# Reshaping a minibinder against a ribonuclease P protein

The binder covers a surface of helices, strands and loops on the ribonuclease P protein component from Clostridia, where lysines and arginines mingle with aromatic residues and serines.

Target sequence: MLPKSYRLRKNNDFRITYKYGKSFSTKYLVLYIKKHHKDDSRVGFSISKKIGKANERNYLKRRLREIMRKKLPRVKSGHNLIFIARKGITGIDFNEIEKNVEYLLNKGKLFNEE

Starting binder, 76 residues: EEEDEEDEEEFRFALSIIAQHFARDFLSYRARGLSAEEAVAEFKRTPGPGEPPVIVLRDYLETPEEMYNFVIAVAQ

Predicted complex (target, then binder):
Amino acid sequence: MLPKSYRLRKNNDFRITYKYGKSFSTKYLVLYIKKHHKDDSRVGFSISKKIGKANERNYLKRRLREIMRKKLPRVKSGHNLIFIARKGITGIDFNEIEKNVEYLLNKGKLFNEE
Amino acid sequence: EEEDEEDEEEFRFALSIIAQHFARDFLSYRARGLSAEEAVAEFKRTPGPGEPPVIVLRDYLETPEEMYNFVIAVAQ
């Protein structure tokens, strides 16, 4: 779903995003954002084992990747993004997850056409 | 699976990076002799309550003792 070229590598880029990035939250998600100026935007997801069972976490990762694949064309380039799952997210449906993602992208002023 | 263990290790490392933001505050609380509950209560009154970094720590470190001990360990 989300092409590998748009996936944020789990290394120093993750660490820099957490350390220096700005962040916004909903009841179900946190978004960290760190601007960089040279490459397409990339997206990572952080999902602790405390969120749910392995199958629930895998379903969540798949849904989040699908959502971001659809929205990424409208997202400003040059940013690293990390979504952190919060407890309770496994109890809401796909449409609600998508609303949370869209809200956070808007709060971060990441859409090209607000 | 191995992917899940790698993800959890990375999450805990990221949590330590986030906790570094609060290391000085918690060292001050320890120097004042505050308990874990008192330190977390004092921390919540510091300007900027409810910021996402605090939310992430609270979500993962559910008790005052867990949060206090984790942040102090990160602060050394």

All structures and binding outcomes here are computed, not measured. Each variant makes replacements in the binder and is compared with the template, the best design so far.

## E8R, F11Y and I18V

In the binder's first helix, E8 hydrogen-bonds to target S48 and the K49 backbone, F11 rests on target S48, and I18 lies against target Y18 and Y32. How do these replacements alter recognition?

Prediction: Recognition worsens sharply, and no reliable pose emerges. Arginine may be repelled by target K49, though the added hydroxyl or the smaller valine could also be responsible.

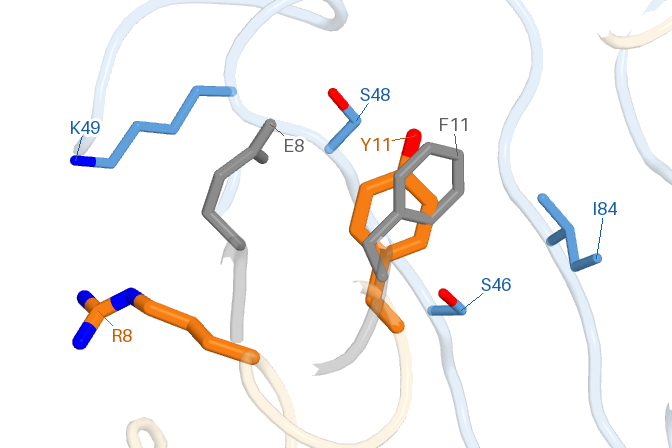
Binder F11Y and E8R, laid onto the template's pose near target S48 and K49, with old side chains gray, new ones orange and target residues blue. The close-ups each come from a single predicted structure, whose polar contacts are dashed; the discussion ignores those that don't recur across predictions.

## E5L, E10R, F11A and F13L

Binder E5 forms a salt bridge with target K49, and E10 grazes target K10, N11 and F14. Binder F11 and F13 meet target S48 and R15, respectively. Does this set strengthen binding?

Prediction: No, binding stays about the same, and the template stands. The salt bridge goes, but binder R10 reaches target F14 and the R9 backbone, A11 makes a backbone hydrogen bond to target S46, and L13 adds target Y18. Gains and losses may cancel.

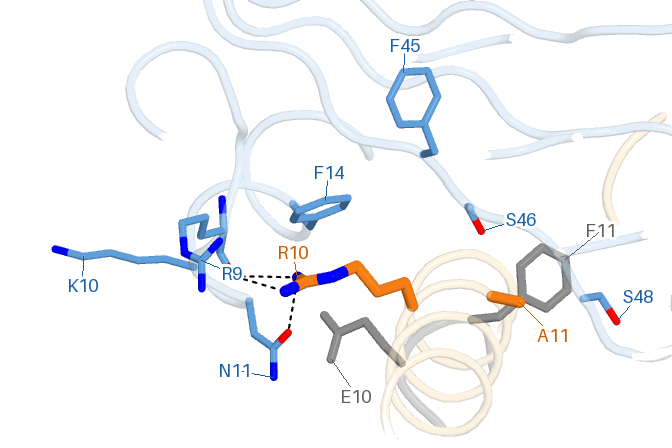
Binder E10R and F11A near target R9, F14, S46 and S48.

## D59E

Binder D59, in the third helix, pairs with the charge of target R86. Is the longer glutamate an improvement on the template?

Prediction: No, a step backward, with the pose left uncertain. The charge is unchanged, so the extra methylene may fit poorly in these surroundings.

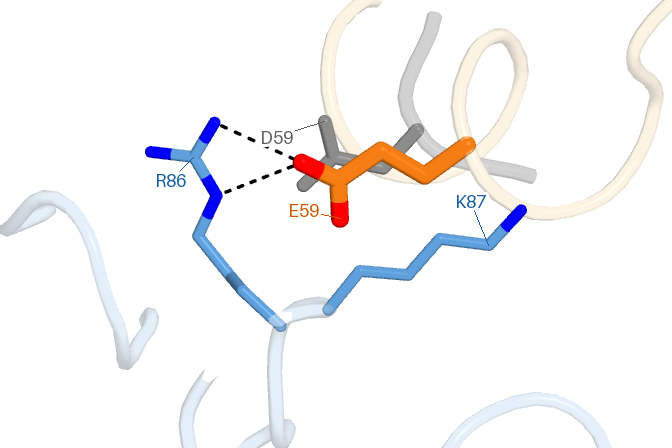
Binder D59E beside target R86 and K87.

## F11M

The ring of binder F11 sits against target S48. How does a flexible methionine alter recognition?

Prediction: Recognition is much poorer, with no dependable pose. A flat, rigid ring may suit this spot, but alanine is tolerated alongside other replacements, so lost bulk is an incomplete explanation.

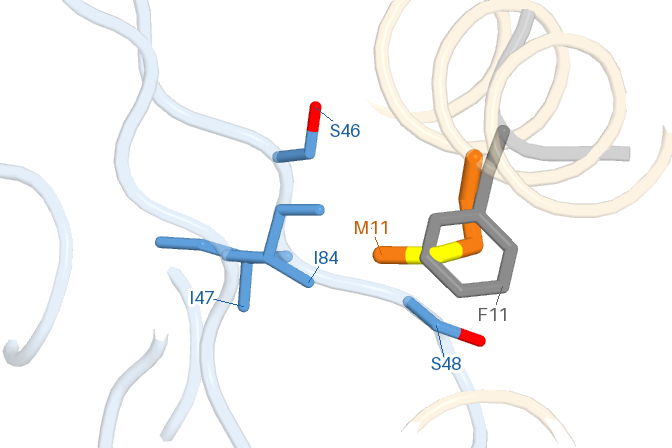
Binder F11M near target S46, I47, S48 and I84.

## D7W, E10Y, P52N and Y60K

Binder D7 forms salt bridges with target K10 and K61, while E10 makes only glancing contact. In the third helix, P52 covers target S23, F24 and S25, and Y60 lies on target S48 and K50. Do these replacements strengthen binding?

Prediction: No, binding gets far weaker, and the binder cannot be placed confidently. Removing acids and adding lysine probably suits this basic surface badly, although no single replacement is isolated.

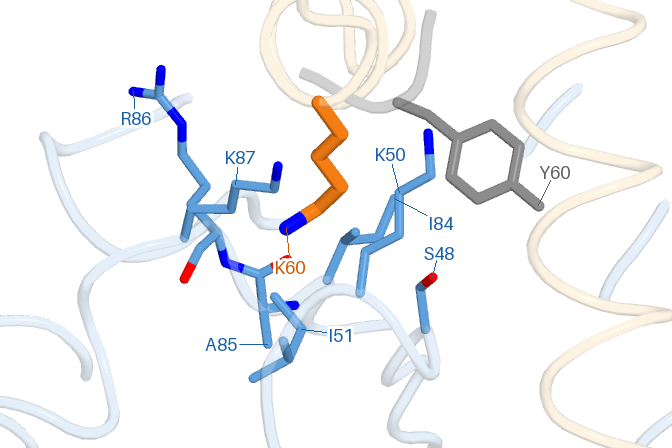
Binder Y60K, laid onto the template's pose near target S48, K50 and K87.

## A14P, Y60F and E62P

Binder A14 touches target Y18, Y60 meets target S48 and K50, and loop residue E62 forms salt bridges with target K50 and K87. Does this variant improve on the template?

Prediction: No, it is a long step backward, without a trustworthy pose. Proline may distort the first helix, and the other proline removes a well-placed acid. The effect of Y60F cannot be separated from theirs.

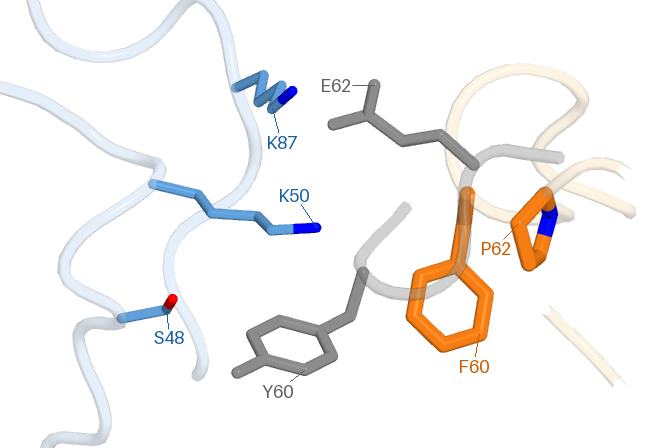
Binder Y60F and E62P, laid onto the template's pose near target S48, K50 and K87.

## I17V, Q20E, R24P and R30K

Binder I17 lies against target Y18 and K19. Farther along the first helix, Q20, R24 and R30 have no lasting target contact. How does this group alter recognition?

Prediction: Recognition improves, and all four replacements enter the template. Binder V17 keeps the old partners and adds target R15, with which E20 forms a salt bridge. Binder P24 and K30 stay clear of the target. The new charge pair is a plausible contributor, but is not tested alone.

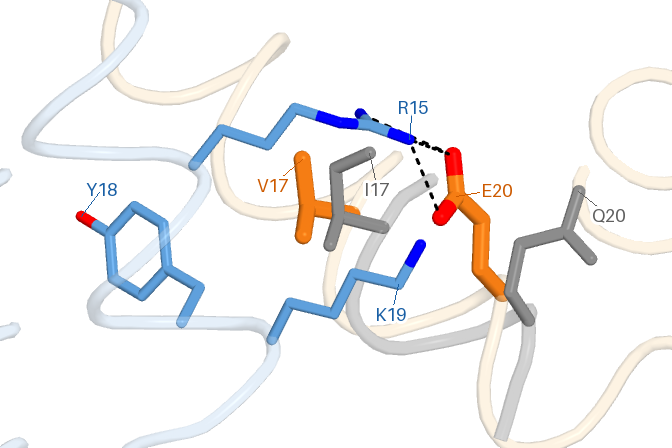
Binder I17V and Q20E beside target R15, Y18 and K19.

## E10R

In this template, binder E10 only brushes target S46. Does arginine, on its own, strengthen binding?

Prediction: No, binding gets weaker. The arginine again reaches target F14 and the R9 backbone, but binder F11 loses target I47 and binder I18 loses target Y18. The new contacts may cost packing elsewhere, a price that the earlier combination could have offset.

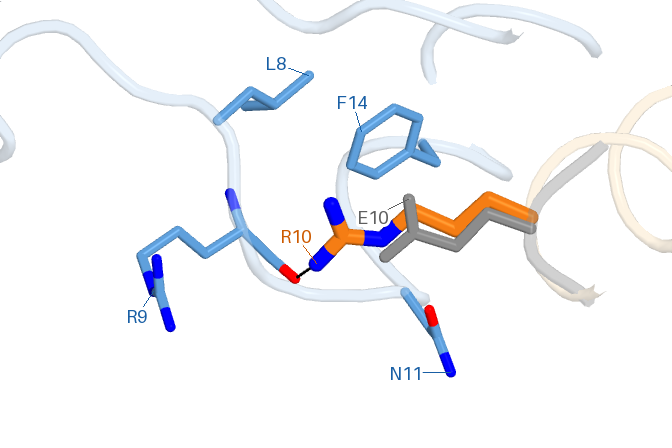
Binder E10R near target R9, N11 and F14.

## V17Y, E20Y and P53M

Binder V17 nestles against target R15, Y18 and K19, E20 pairs with target R15, and P53 skims target S23 and Y32. Are these larger side chains an improvement?

Prediction: No, they are a major setback, and no convincing pose is found. The tyrosines may crowd the helix contact, and one removes the acid facing target R15.

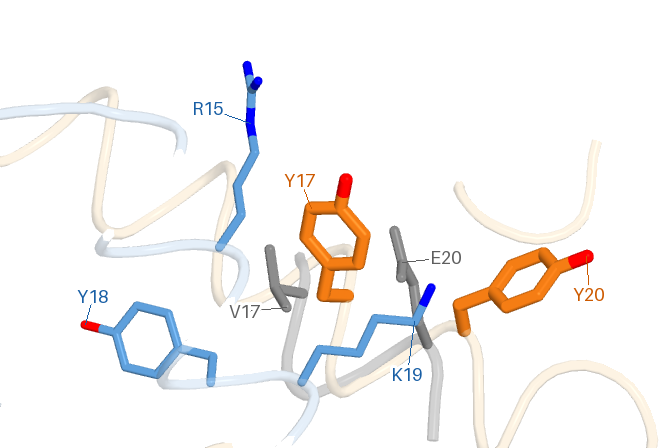
Binder V17Y and E20Y near target R15, Y18 and K19.

## E8G, E10R, A14L and D59F

Binder E8 holds target K49, E10 brushes target S46, A14 meets target Y18, and D59 engages target R86 and K87. How do these replacements alter recognition?

Prediction: Recognition deteriorates greatly, leaving the pose unresolved. Lost acids, a helix loosened by glycine and crowding by leucine are all possible causes.

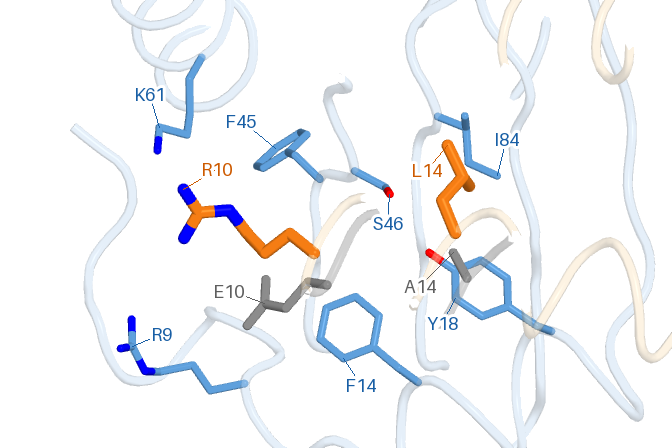
Binder E10R and A14L, laid onto the template's pose near target R9, F14 and Y18.

## K44V, D59E and Y60F

Binder K44, in the second helix, has no steady partner on the target. D59 engages target R86 and K87, while Y60 lies on target S48, K50 and K87 and hydrogen-bonds to the A85 backbone. Does this combination strengthen binding?

Prediction: Yes, it strengthens binding and becomes the template. Binder E59 keeps its salt bridge, packs along target R86 and K87, and adds a hydrogen bond to the latter's backbone. F60 gives up the bond to target A85 but gains target I51, while V44 makes no lasting contact.

D59E alone is unfavorable in the starting design, so context matters. Losing the neighboring hydroxyl may let the glutamate settle, though the template has also changed.

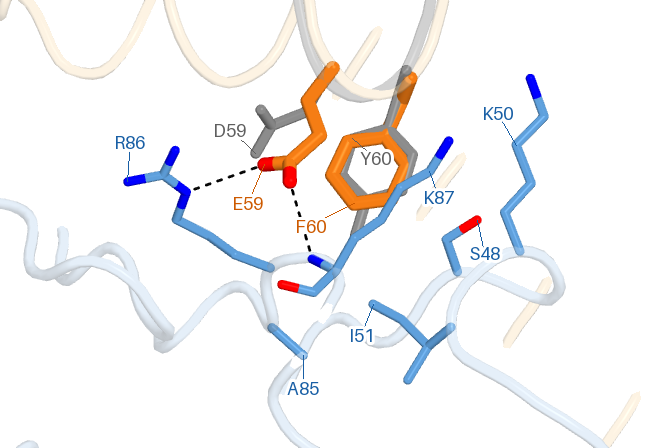
Binder Y60F and D59E among target K50, I51, A85, R86 and K87.

## E3Q, H21N and M67L

Binder E3 grazes target N58. Neither H21 in the first helix nor M67 in the fourth holds on to the target. Is this variant an improvement?

Prediction: Yes, an improvement, and all three replacements are kept. Binder N21 hydrogen-bonds to the backbone of target K19, Q3 brushes target K61, and L67 remains out of contact. The small amide may supply the gain, despite a lost salt bridge between binder E66 and target K50.

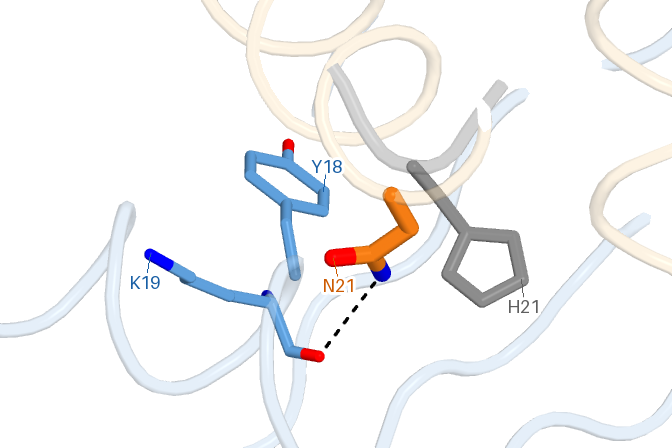
Binder H21N beside target Y18 and K19.

## A14I, E59D, F60H and A73S

Binder A14 touches target Y18, E59 engages target R86 and K87, and F60 lies among target S48, K50, I51 and K87. Binder A73, in the fourth helix, has no steady contact. How does this set alter recognition?

Prediction: Recognition worsens severely, with no credible pose. Isoleucine may crowd target Y18, while the shorter acid and more polar ring may undo the third helix's packing.

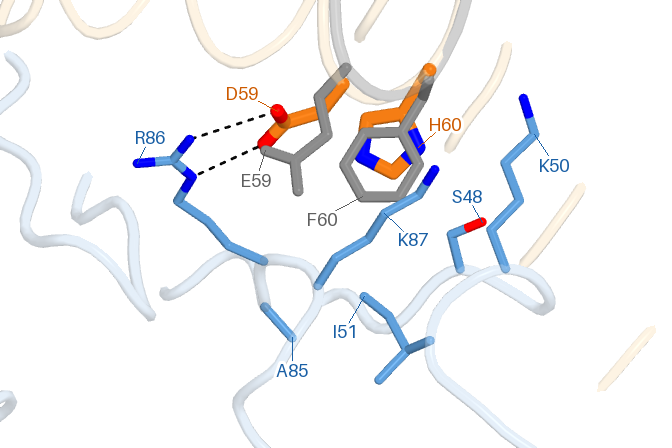
Binder F60H and E59D near target K50, I51, R86 and K87.

## P47Y

Binder P47, in the second helix, makes no sustained contact with the target. Does tyrosine here strengthen binding?

Prediction: Yes, binding is stronger, and the template takes up P47Y. The tyrosine has no steady target partner either, so the contacts do not explain the gain. An effect on the binder's own fold is possible.

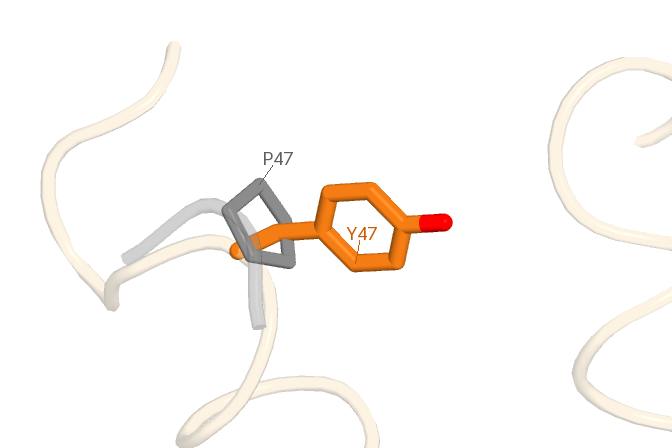
Binder P47Y, with no target residue close enough to be drawn.

## P52L

Binder P52 sits on the strand formed by target S23, F24 and S25. Is leucine an improvement?

Prediction: No, it is a large step backward. Leucine keeps those partners and adds target V30, but binder V56 loses that same residue. Binder I18 also loses target Y32, and N21 its hydrogen bond to target K19. The larger side chain probably shifts its neighbors out of place.

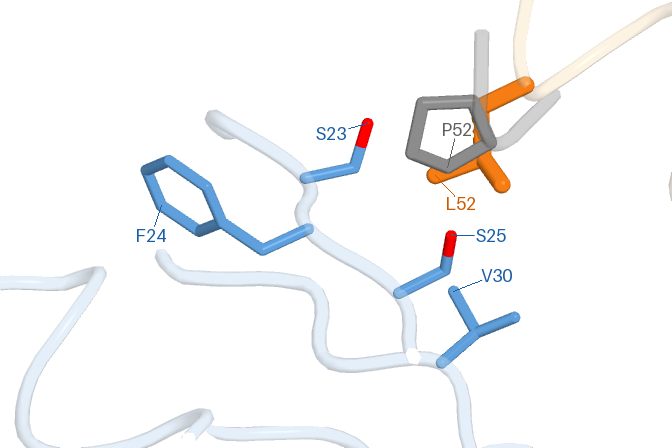
Binder P52L against target S23, F24, S25 and V30.

## E20L, P53F and E62R

Binder E20 now forms salt bridges with target R15 and K19, and E62 with target K50 and K87. Binder P53 skims target S23 and Y32. How do these replacements alter recognition?

Prediction: Recognition worsens. Binder L20 has no steady contact, F53 only grazes target Y32, and R62 brings a positive charge close to target K87. Lost salt bridges and added repulsion are the likely causes.

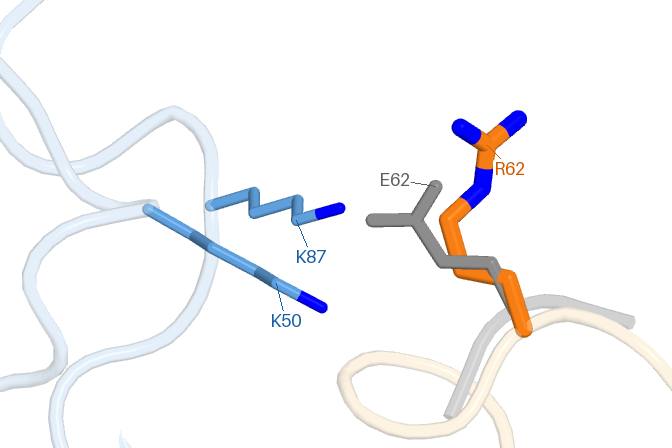
Binder E62R near target K50 and K87.

## D7Q, E8H, F13I and N21A

Binder D7 pairs with target K61, and F13 rests on target F14 and R15. Binder E8 and N21 hydrogen-bond to the backbones of target K49 and K19, respectively. Does this set strengthen binding?

Prediction: No, binding gets weaker. Binder Q7 trades the salt bridge for packing on target K61 and a hydrogen bond to target N58. H8 still touches target K49 without the hydrogen bond, I13 shifts to target N11 and Y18, and A21 loses contact. The new contacts apparently fail to repay the polar ones lost.

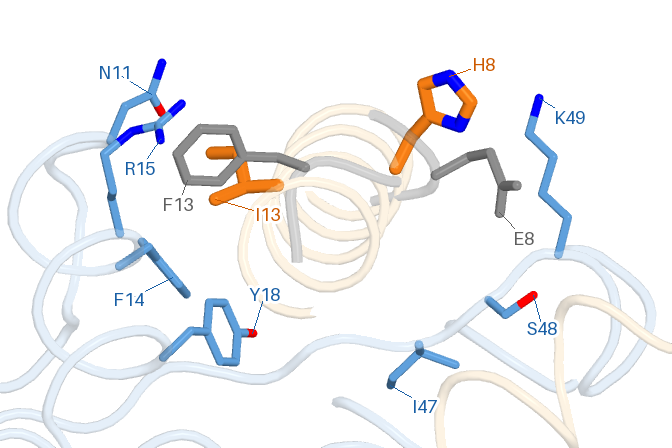
Binder F13I and E8H near target N11, R15, Y18 and K49.

## What this target wants from a binder

The best design is the P47Y variant, which also carries E3Q, I17V, Q20E, H21N, R24P, R30K, K44V, D59E, Y60F and M67L. It is predicted to bind far better than the start, with a confidently modelled interface.

Final binder: EEQDEEDEEEFRFALSVIAENFAPDFLSYKARGLSAEEAVAEFVRTYGPGEPPVIVLREFLETPEELYNFVIAVAQ

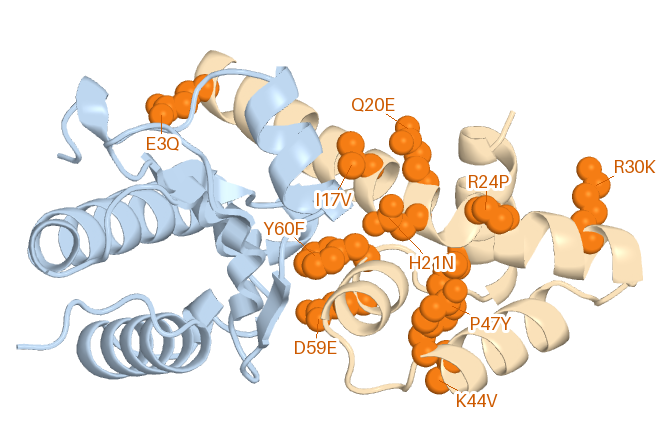
The whole final complex, with the target pale blue, the binder pale orange and side chains that differ from the start shown as orange spheres.

The predictions favor acids facing the target's basic residues. Binder D4 meets target R57, D7 meets target K61, E20 meets target R15 and K19, E59 meets target R86, and E62 meets target K50 and K87. Binder E8 and N21 supply hydrogen bonds to the target backbone.

Between these polar contacts, the favored side chains are nonpolar. Binder F11 covers target S46 to S48, F13 lies on target F14 and R15, and A14, V17 and I18 gather around target Y18. In the third helix, compact P52 fits the target strand, I55 meets target R86, and V56 meets target V30 and I84. Binder F60 reaches target I51 and is favored in company with E59.

As single replacements, E10R, F11M and P52L are predicted to hurt. The combined variants also caution, less directly, against positive charge at binder positions 8, 60 and 62, bulk at 14 and 17, and proline at 14. The predictions favor additions that leave the neighboring packing and charge pairs intact.